# Reshaping a Minibinder Against a RAMA Domain, One Variant at a Time

The target is a RAMA domain-containing protein from Bradyrhizobium; the binder is a minibinder of 65 residues.

Target sequence: MSNSITFNVTDPVLAMQVAELIARYEGKSTAPKAEQQPTEGNKPLVGITNGRRVEIPHGEQLWHNYLGTDLHATVENGMIRFEDKIYDSPSKAALVAGLTVNKSCNTPNGYKWWNVKRDGKWIPIEKLAE

Starting binder: QNFAYKALLKLPAKKGGSLTKQEVDDLLNDLWDLIYDFSGGMTDEDMRFYNQVARFIKKNYLKPQ

Co-folded model of the target and the binder:
């Protein structure tokens, strides 16, 4: 008989998705693709915010001062590296970064939250929208 | 009262810890992203859930050293 540990969850769909995620890693002898090395080349981060397209070149530095703490990230091959992990959206990266400072951090709009340096000034990345 | 539970997540505890440290780290990042995307953010309850599951994963899924 297998042993199991149970966790209380607010939603059965979340419980199912978490179980499926863990099963993908655990039972497959998988070499997960998991730490996101740049998969191919130096792609820009491309996103849509308020119906407009934003493009941030590979290698760009991102910055936000949250509650007096400077948080830094880098655009890496179409994604965002914060500390030693890579996230596929500005909002995911912003939430993770914000939670290091404030455990009650709300989901930020990452396009307004992250800044990029242009003409010597830090401006929100949404300002690069076409 | 209550942030009442609506479900139970049941995880097998005995698979013989087959993940490398890198694979555990990757799993924990994906777990965070999953909870965040599902909830549209991270409440205190989501953080408690993440921390409980993360601790379990580190203890039970990492290869013995």
């Amino acid at each position: 008989m297998s042993n199991s540990i149970t966790f209380n969850v607010t939603d059965p769909v979340l419980a199912m998705q978490v179980a499926e995620l863990i099963a993908r890693y655990e039972g497959k002898s998988t070499a997960p693709k998991a730490e996101q090395q740049p998969t191919e080349g130096n792609k820009p981060l491309v996103g849509i915010t308020n119906g407009r397209r934003v493009e941030i070149p590979h290698g760009e530095q991102l910055w936000h001062n949250y509650l007096g703490t400077d948080l830094h990230a880098t655009v890496e091959n179409g994604m965002i590296r914060f500390e030693d992990k890579i996230y596929d959206s500005p909002s995911k990266a912003a939430l993770v970064a914000g939670l290091t400072v404030n455990k009650s951090c709300n989901t930020p709009n990452g396009y307004k939250w992250w800044n990029v340096k242009r003409d010597g000034k830090w401006i929100p990345i949404e300002k690069l929208a076409e | 009262q209550n942030f009442a539970y609506k479900a139970l997540l049941k995880l097998p505890a005995k698979k013989g810890g087959s993940l490398t440290k890198q694979e555990v780290d990757d799993l924990l990042n994906d777990l965070w992203d999953l909870i965040y995307d599902f909830s549209g953010g991270m409440t205190d309850e989501d953080m408690r859930f993440y921390n409980q599951v993360a601790r379990f994963i580190k203890k039970n899924y990492l290869k013995p050293q």

The structures and the effects on binding described here are all predictions from a structural model: likely, but not verified by any measurement.

Variant 1. The mutations are L11Q, K14F and Q52H, made in the starting binder. L11 lies in the binder's first strand, where its backbone hydrogen-bonds with the target's I5 and its side chain rests against F7 and I22. K14, in the following loop, has no lasting contact, and Q52, in the second helix, lies against F7. Computed binding is essentially unchanged, so the starting binder remains the running best. Q11 keeps only a faint contact with the target's N3, F14 finds no partner, and H52 stays against F7. The binder also shifts and loses strand contacts at A7 and L9. The contacts alone would suggest a loss, and they do not explain why none is predicted.

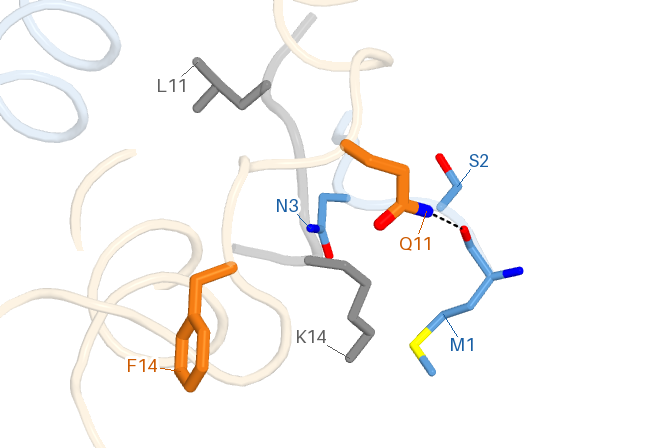
L11Q and K14F near the target's M1, S2 and N3, with the old side chains in gray, the new ones in orange and the target's residues in blue. Here and below, any dashes link polar atoms that lie close in one sampled model; the text counts only contacts that most of the models share.

Variant 2. Y5A and L9A shorten two side chains near the start of the binder. Y5, in a loop, only grazes the target's V9. L9, in the first strand, pairs backbone to backbone with F7 and nestles among F7, A15, V18 and A19. Again the calculation sees no real difference, and the running best stands. A9 keeps only a slight contact with S4, and A5 has none. The binder moves, however, and its L8 now meets F7 and A19. That substitute nonpolar contact may offset part of what the smaller alanine gives up.

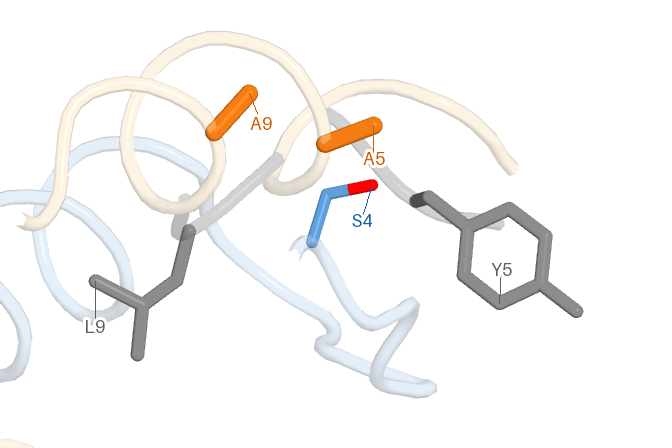
L9A and Y5A, with the target's S4 drawn.

Variant 3. A13L enlarges a loop residue whose backbone hydrogen-bonds with the target's N3, while W32F changes a first-helix residue that rests against V96 and L99. The pair is favored by the calculation, and this variant becomes the running best. L13 keeps the backbone pairing with N3 and adds contact with S4, whereas F32 loses the tryptophan's contacts. Leucine's larger nonpolar side chain probably helps by covering more of the target's edge, but the two mutations were not separated.

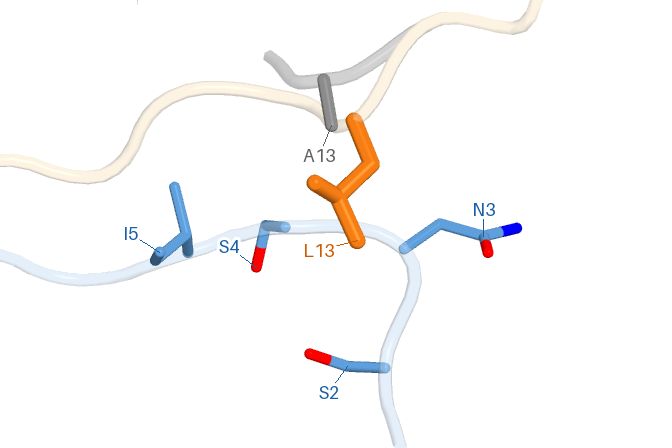
A13L beside the target's S2, N3, S4 and I5.

Variant 4. Y5V and L31D are added to the new running best. Y5 now leans on the target's N8, and L31, in the middle of the first helix, presses against V18. Computed binding goes down sharply, and the variant is set aside. The model no longer settles on a reliable placement for the binder, so no new contacts can be read. A likely contributor is the charged aspartate, which is poorly suited to a nonpolar neighbor such as V18, though Y5V changed at the same time.

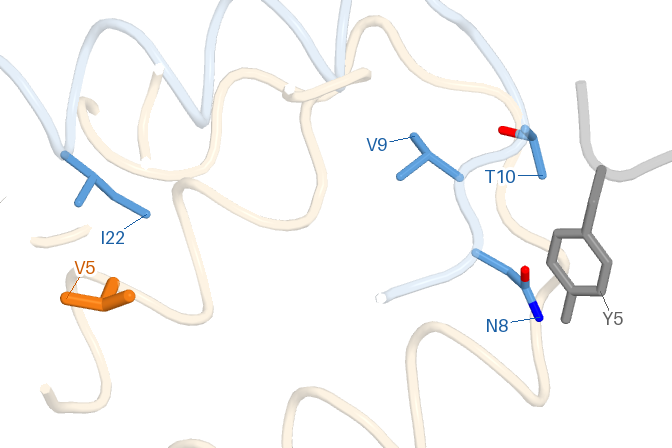
Y5V near the target's N8, V9, T10 and I22.

Variant 5. Here E23Q and L27F fall in the first helix. E23 forms a salt bridge with the target's K28, and L27 fits against L21, I22 and Y25. The combination is disfavored by the calculation, and the running best is kept. The predicted placement becomes unreliable, which leaves the new contacts unknown. Glutamine has no charge with which to hold K28, and phenylalanine is bulkier than leucine; either change could contribute, and nothing here tells them apart.

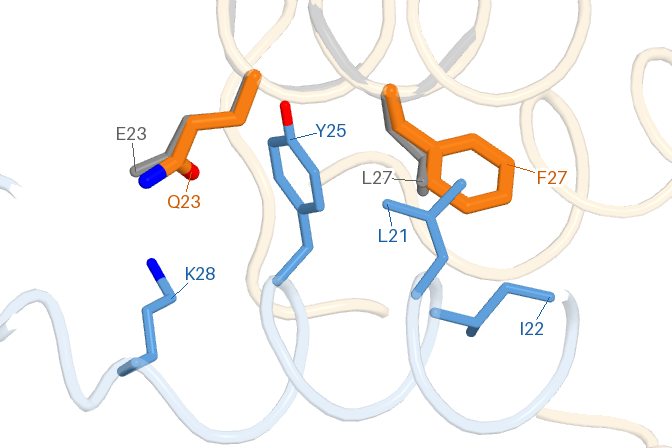
L27F and E23Q, with the target's L21, I22, Y25 and K28.

Variant 6. N2Y alters a loop residue that has no lasting contact with the target, and Q52K alters the second-helix residue lying against F7. The calculation rates the result level with the running best, which therefore does not change. Y2 remains without a partner and K52 still lies against F7, while the binder's F32 gains contact with the target's S91. Position 52 appears tolerant, perhaps because the long lysine side chain can cover F7 much as glutamine does.

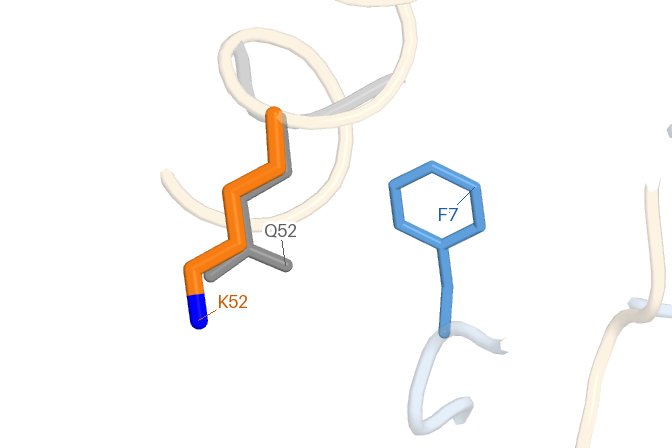
Q52K against the target's F7.

Variant 7. The mutations Q22K, T43S and K58E sit in the first helix, a loop and the second helix, and none of the three original residues has a lasting contact with the target. Computed binding goes up, making this the running best. The new residues do not touch the target either. Instead, the unmutated N29 in the first helix gains contact with D88 and hydrogen bonds to K92, through both its backbone and its side chain. Those bonds are consistent with the improvement, but the contacts do not show which mutation brings them about.

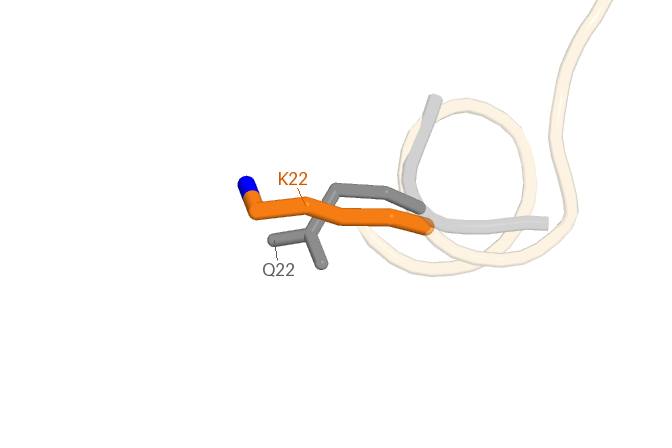
Q22K, with no target residue close enough to be drawn.

Variant 8. D25Q and D30N each remove a negative charge from the first helix. D25 lightly meets the target's I86; D30 rests against L21 and Y25 and hydrogen-bonds to Y25. This pair is disfavored, and the running best carries on unaltered. N30 keeps L21 and the hydrogen bond but loses its contact with the face of Y25, Q25 touches nothing, and N29 loses its side-chain hydrogen bond to K92. Losing negative charge near the target's lysines may be part of the cost.

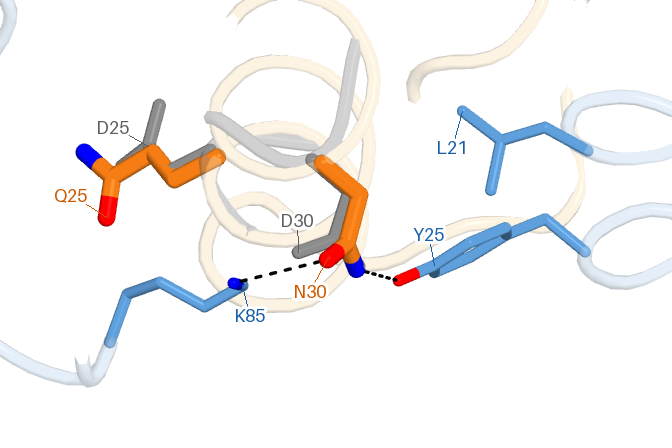
D30N and D25Q, with the target's L21, Y25 and K85.

Variant 9. L11H returns to the strand residue that pairs with the target's I5 and covers F7 and I22. With it come L19F, in a loop against Y25, and A54V, in the second helix near K85. Computed binding drops by a large margin, so nothing is carried forward. The binder's placement is no longer predicted reliably. Histidine is more polar than leucine and suits F7 and I22 less well, yet L11Q was tolerated in variant 1, so polarity alone is not a sufficient explanation.

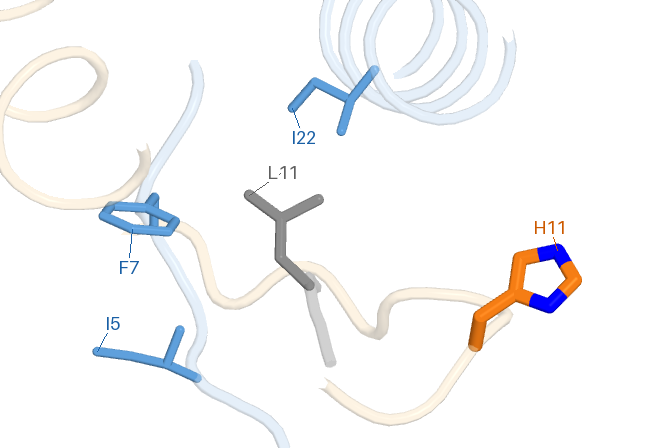
L11H among the target's I5, F7 and I22.

Variant 10. L13R, F32H and Q52K change three contact positions. L13 touches the target's N3, S4 and I5, F32 lies against Y87, K92 and V96, and Q52 covers F7. The calculation disfavors the set, and the running best holds. R13 and K52 reproduce the old contacts, but H32 makes none, and N29 loses its links to D88 and K92. The more polar histidine is probably a weaker partner for this partly nonpolar patch, although the three mutations cannot be fully separated.

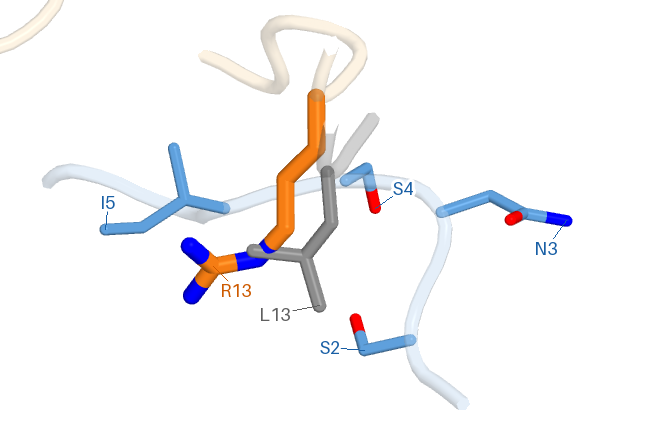
L13R beside the target's S2, N3, S4 and I5.

Variant 11. L13K and S18T are loop mutations, and N29D is in the first helix. L13 contacts the target's N3, S4 and I5; S18 is only just in reach of E26; N29 hydrogen-bonds to K92 and to the backbone of I86 and D88. Predicted binding falls, and the variant is not adopted. K13 keeps every contact of L13, and T18 gains a backbone hydrogen bond to K28, but D29 touches nothing. A negative charge near the target's own D88 may be unwelcome, though the mutations came as a group.

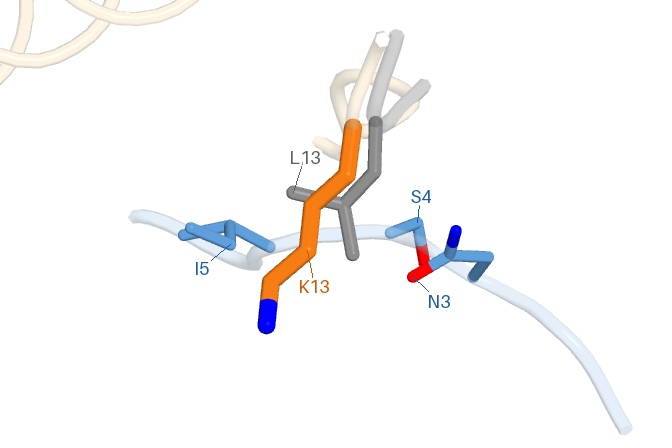
L13K with the target's N3, S4 and I5.

Variant 12. N29K tests a positive charge at the same helix position, alongside F56W, in the second helix where F56 covers the target's I5 and F7. The calculation comes out against this pair too, leaving the running best in place. W56 keeps both of its neighbors. K29 forms a salt bridge with D88 but loses the hydrogen bonds to K92, and the binder's D33 loses its own salt bridge with K92. Lysine may satisfy D88 while being a poor neighbor for the like-charged K92.

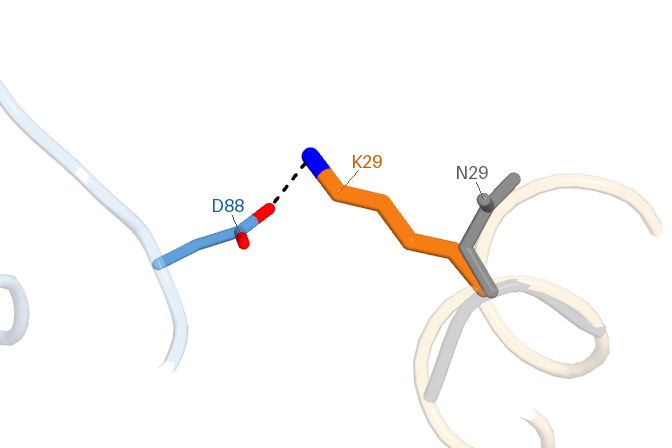
N29K and the target's D88.

Variant 13. L31D appears again, now with F49K. L31 presses against the target's V18, and F49, in the second helix, fills a nonpolar space formed with V9, L14 and V18. Computed binding falls steeply, and the running best is retained. The model gives no dependable placement from which to read contacts. Both mutations put charge where the target is nonpolar, which probably explains much of the loss, but their shares are unknown.

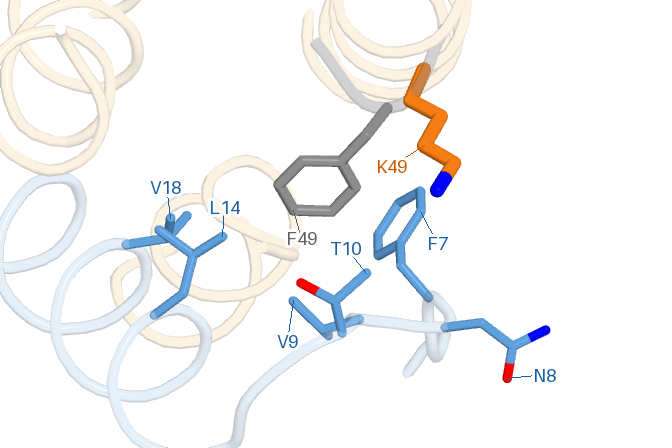
F49K among the target's F7, N8, V9, T10, L14 and V18.

Variant 14. L13A, S18F and N29S are made together. The old L13 spans the target's N3, S4 and I5, S18 is near E26, and N29 bridges the D88 and K92 region. The outcome is a predicted loss, so the running best persists. A13 keeps only N3, while F18 gains contact with E26. S29 hydrogen-bonds to D88 and touches K92, but no longer bonds to K92. The smaller side chains at 13 and 29 both give up contact, a plausible though unseparated cause.

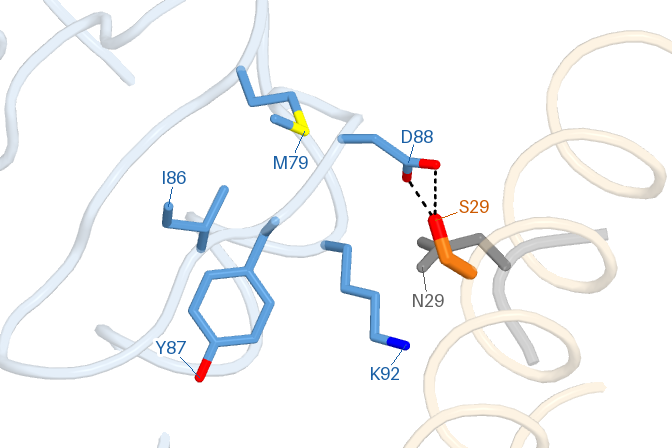
N29S near the target's M79, I86, Y87, D88 and K92.

Variant 15. L13A and N29D are now joined by N2P, a change at a loop residue without lasting contacts. The two original residues have the roles just described: L13 along N3, S4 and I5, and N29 between D88 and K92. Once more the calculation disfavors the variant, and it is dropped. A13 is left with N3 alone, D29 has no contact, and P2 remains clear of the target. Less nonpolar cover at 13 and an unhelpful charge at 29 would both fit the result.

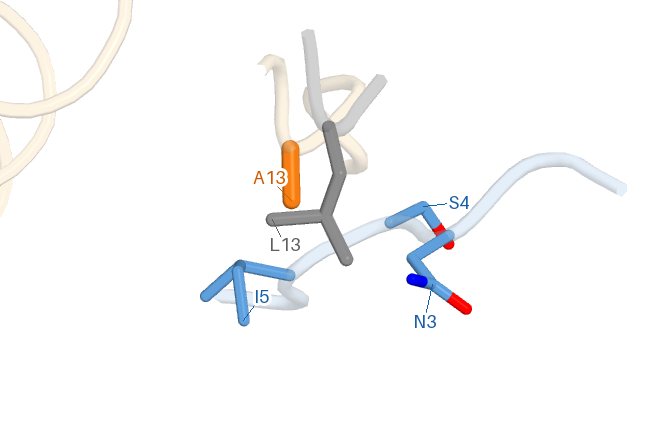
L13A with the target's N3, S4 and I5.

Variant 16. Two prolines enter through K6P and F38P. K6, in a loop, pairs through its backbone with the target's V9, and F38, in the first helix, lies against D11, V13 and L14. The change is disfavored, and the running best goes forward as before. P6 only brushes V9, P38 reaches nothing, and the binder's Y5 loses N8 and V9. The binder's I35 does gain L14, but proline lacks the large aromatic ring with which F38 covers this region, a probable part of the loss.

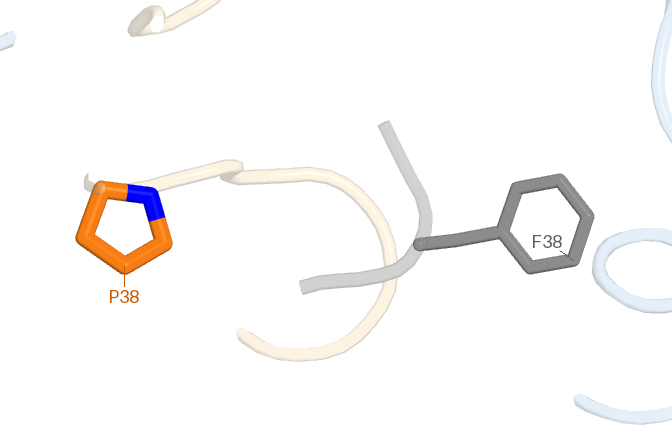
F38P, with no target residue close enough to be drawn.

Variant 17. L11F, D25Q and L31Q combine three positions seen before. L11 pairs with the target's I5 and covers F7 and I22, D25 is near I86, and L31 meets V18. Predicted binding is far weaker, and the variant is rejected. Its placement is too uncertain to give contacts. At 31, polar glutamine is a poor match for nonpolar V18, which is in line with the aspartate results; the larger ring at 11 may add to the problem.

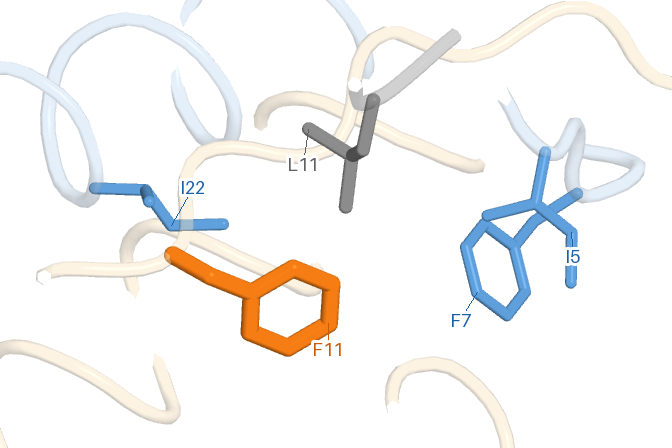
L11F among the target's I5, F7 and I22.

Variant 18. Y5L replaces a loop residue resting against the target's N8 and V9, and Y36R replaces a first-helix residue that touches L95 and hydrogen-bonds to T107. The calculation favors this pair by a wide margin, and it becomes the running best. L5 makes only slight contact with T10. R36 hydrogen-bonds to S91 and to the backbone of T107 and P108, and also touches N109. Nearby, D30 gains a salt bridge with K92, and D37 gains hydrogen bonds to T49 and S91. Some contacts made by K6 and N29 disappear. Arginine's long, polar side chain, able to form several hydrogen bonds, is the likelier source of the gain, but Y5L was not tested apart from it.

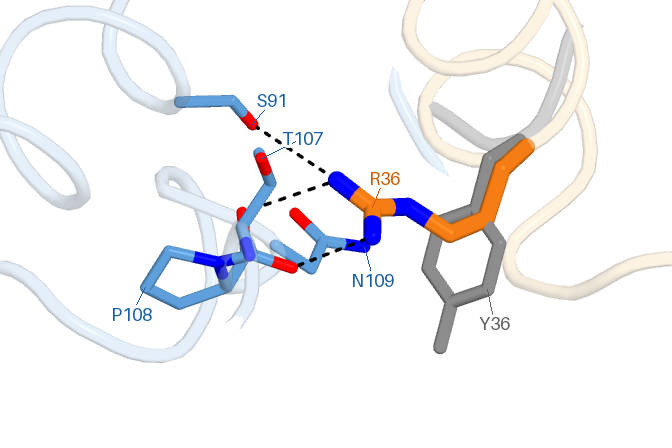
Y36R with the target's S91, T107, P108 and N109.

Variant 19. L31Y and D37F alter the first helix of this new running best. L31 contacts the target's V18 and L21; D37 hydrogen-bonds to T49 through its backbone and to S91, and lies against Y111. The calculation strongly disfavors the pair, and the running best is unchanged. Y31 keeps V18 but not L21, and F37 has no contact. R36 loses its bonds to the backbone of T107 and P108, and D30 loses its salt bridge with K92. Phenylalanine cannot replace aspartate's charge and hydrogen bonding, which probably matters here.

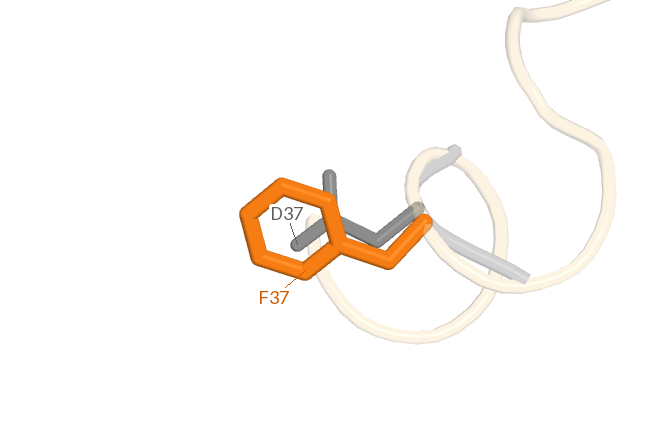
D37F, with no target residue close enough to be drawn.

The overall best is variant 18, which carries Y5L, A13L, Q22K, W32F, Y36R, T43S and K58E and is strongly favored over the starting binder.

Final binder: QNFALKALLKLPLKKGGSLTKKEVDDLLNDLFDLIRDFSGGMSDEDMRFYNQVARFIEKNYLKPQ

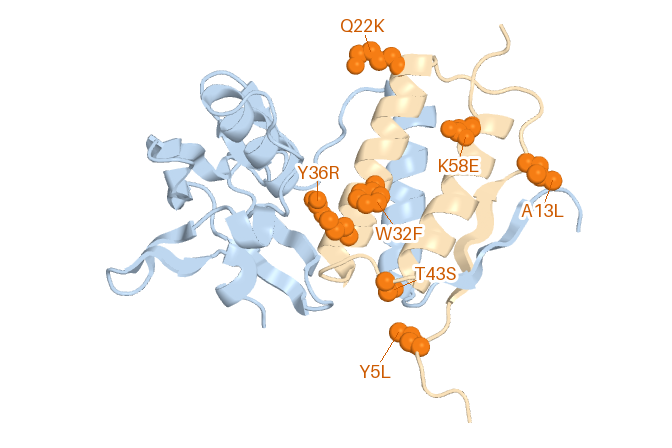
The whole final complex, with the target in pale blue, the binder in pale orange and the side chains that differ from the start as orange spheres.

What this target wants, as far as the predictions show, is a nonpolar core with a polar rim. In the core, the binder's L9 and L11 run along the target's F7 and I5, L27, L31 and L34 face its helices around V18, L21 and I22, and F38, F49 and F56 supply aromatic bulk. The predictions favor leucine at 31 most consistently: aspartate, glutamine and tyrosine all accompany large losses, though always with other mutations. Phenylalanine at 49 and 38 also looks worth keeping, with lysine and proline as the respective replacements to avoid. L11 is less clear, since glutamine was tolerated while histidine and phenylalanine appeared in poor combinations. L9A was neutral in the one setting tried, and L34 was never changed.

At the edge, leucine is the favored residue at 13; alanine, lysine and arginine there all came with losses, none of them isolated. Position 52 is forgiving. On the rim, the predictions favor arginine at 36, reaching S91 and the T107 to N109 loop, and aspartate at 30 and 37, near K92 and S91. At 29, neutral asparagine outperformed aspartate, lysine and serine in mixed variants, perhaps because it sits between the oppositely charged D88 and K92, but those tests predate R36, which rearranged that area. The general advice is to keep nonpolar side chains over the target's nonpolar helix and strand, to match charge and hydrogen bonding around K92 and S91, and to avoid putting charge into the core or replacing the rim's polar residues with greasy ones.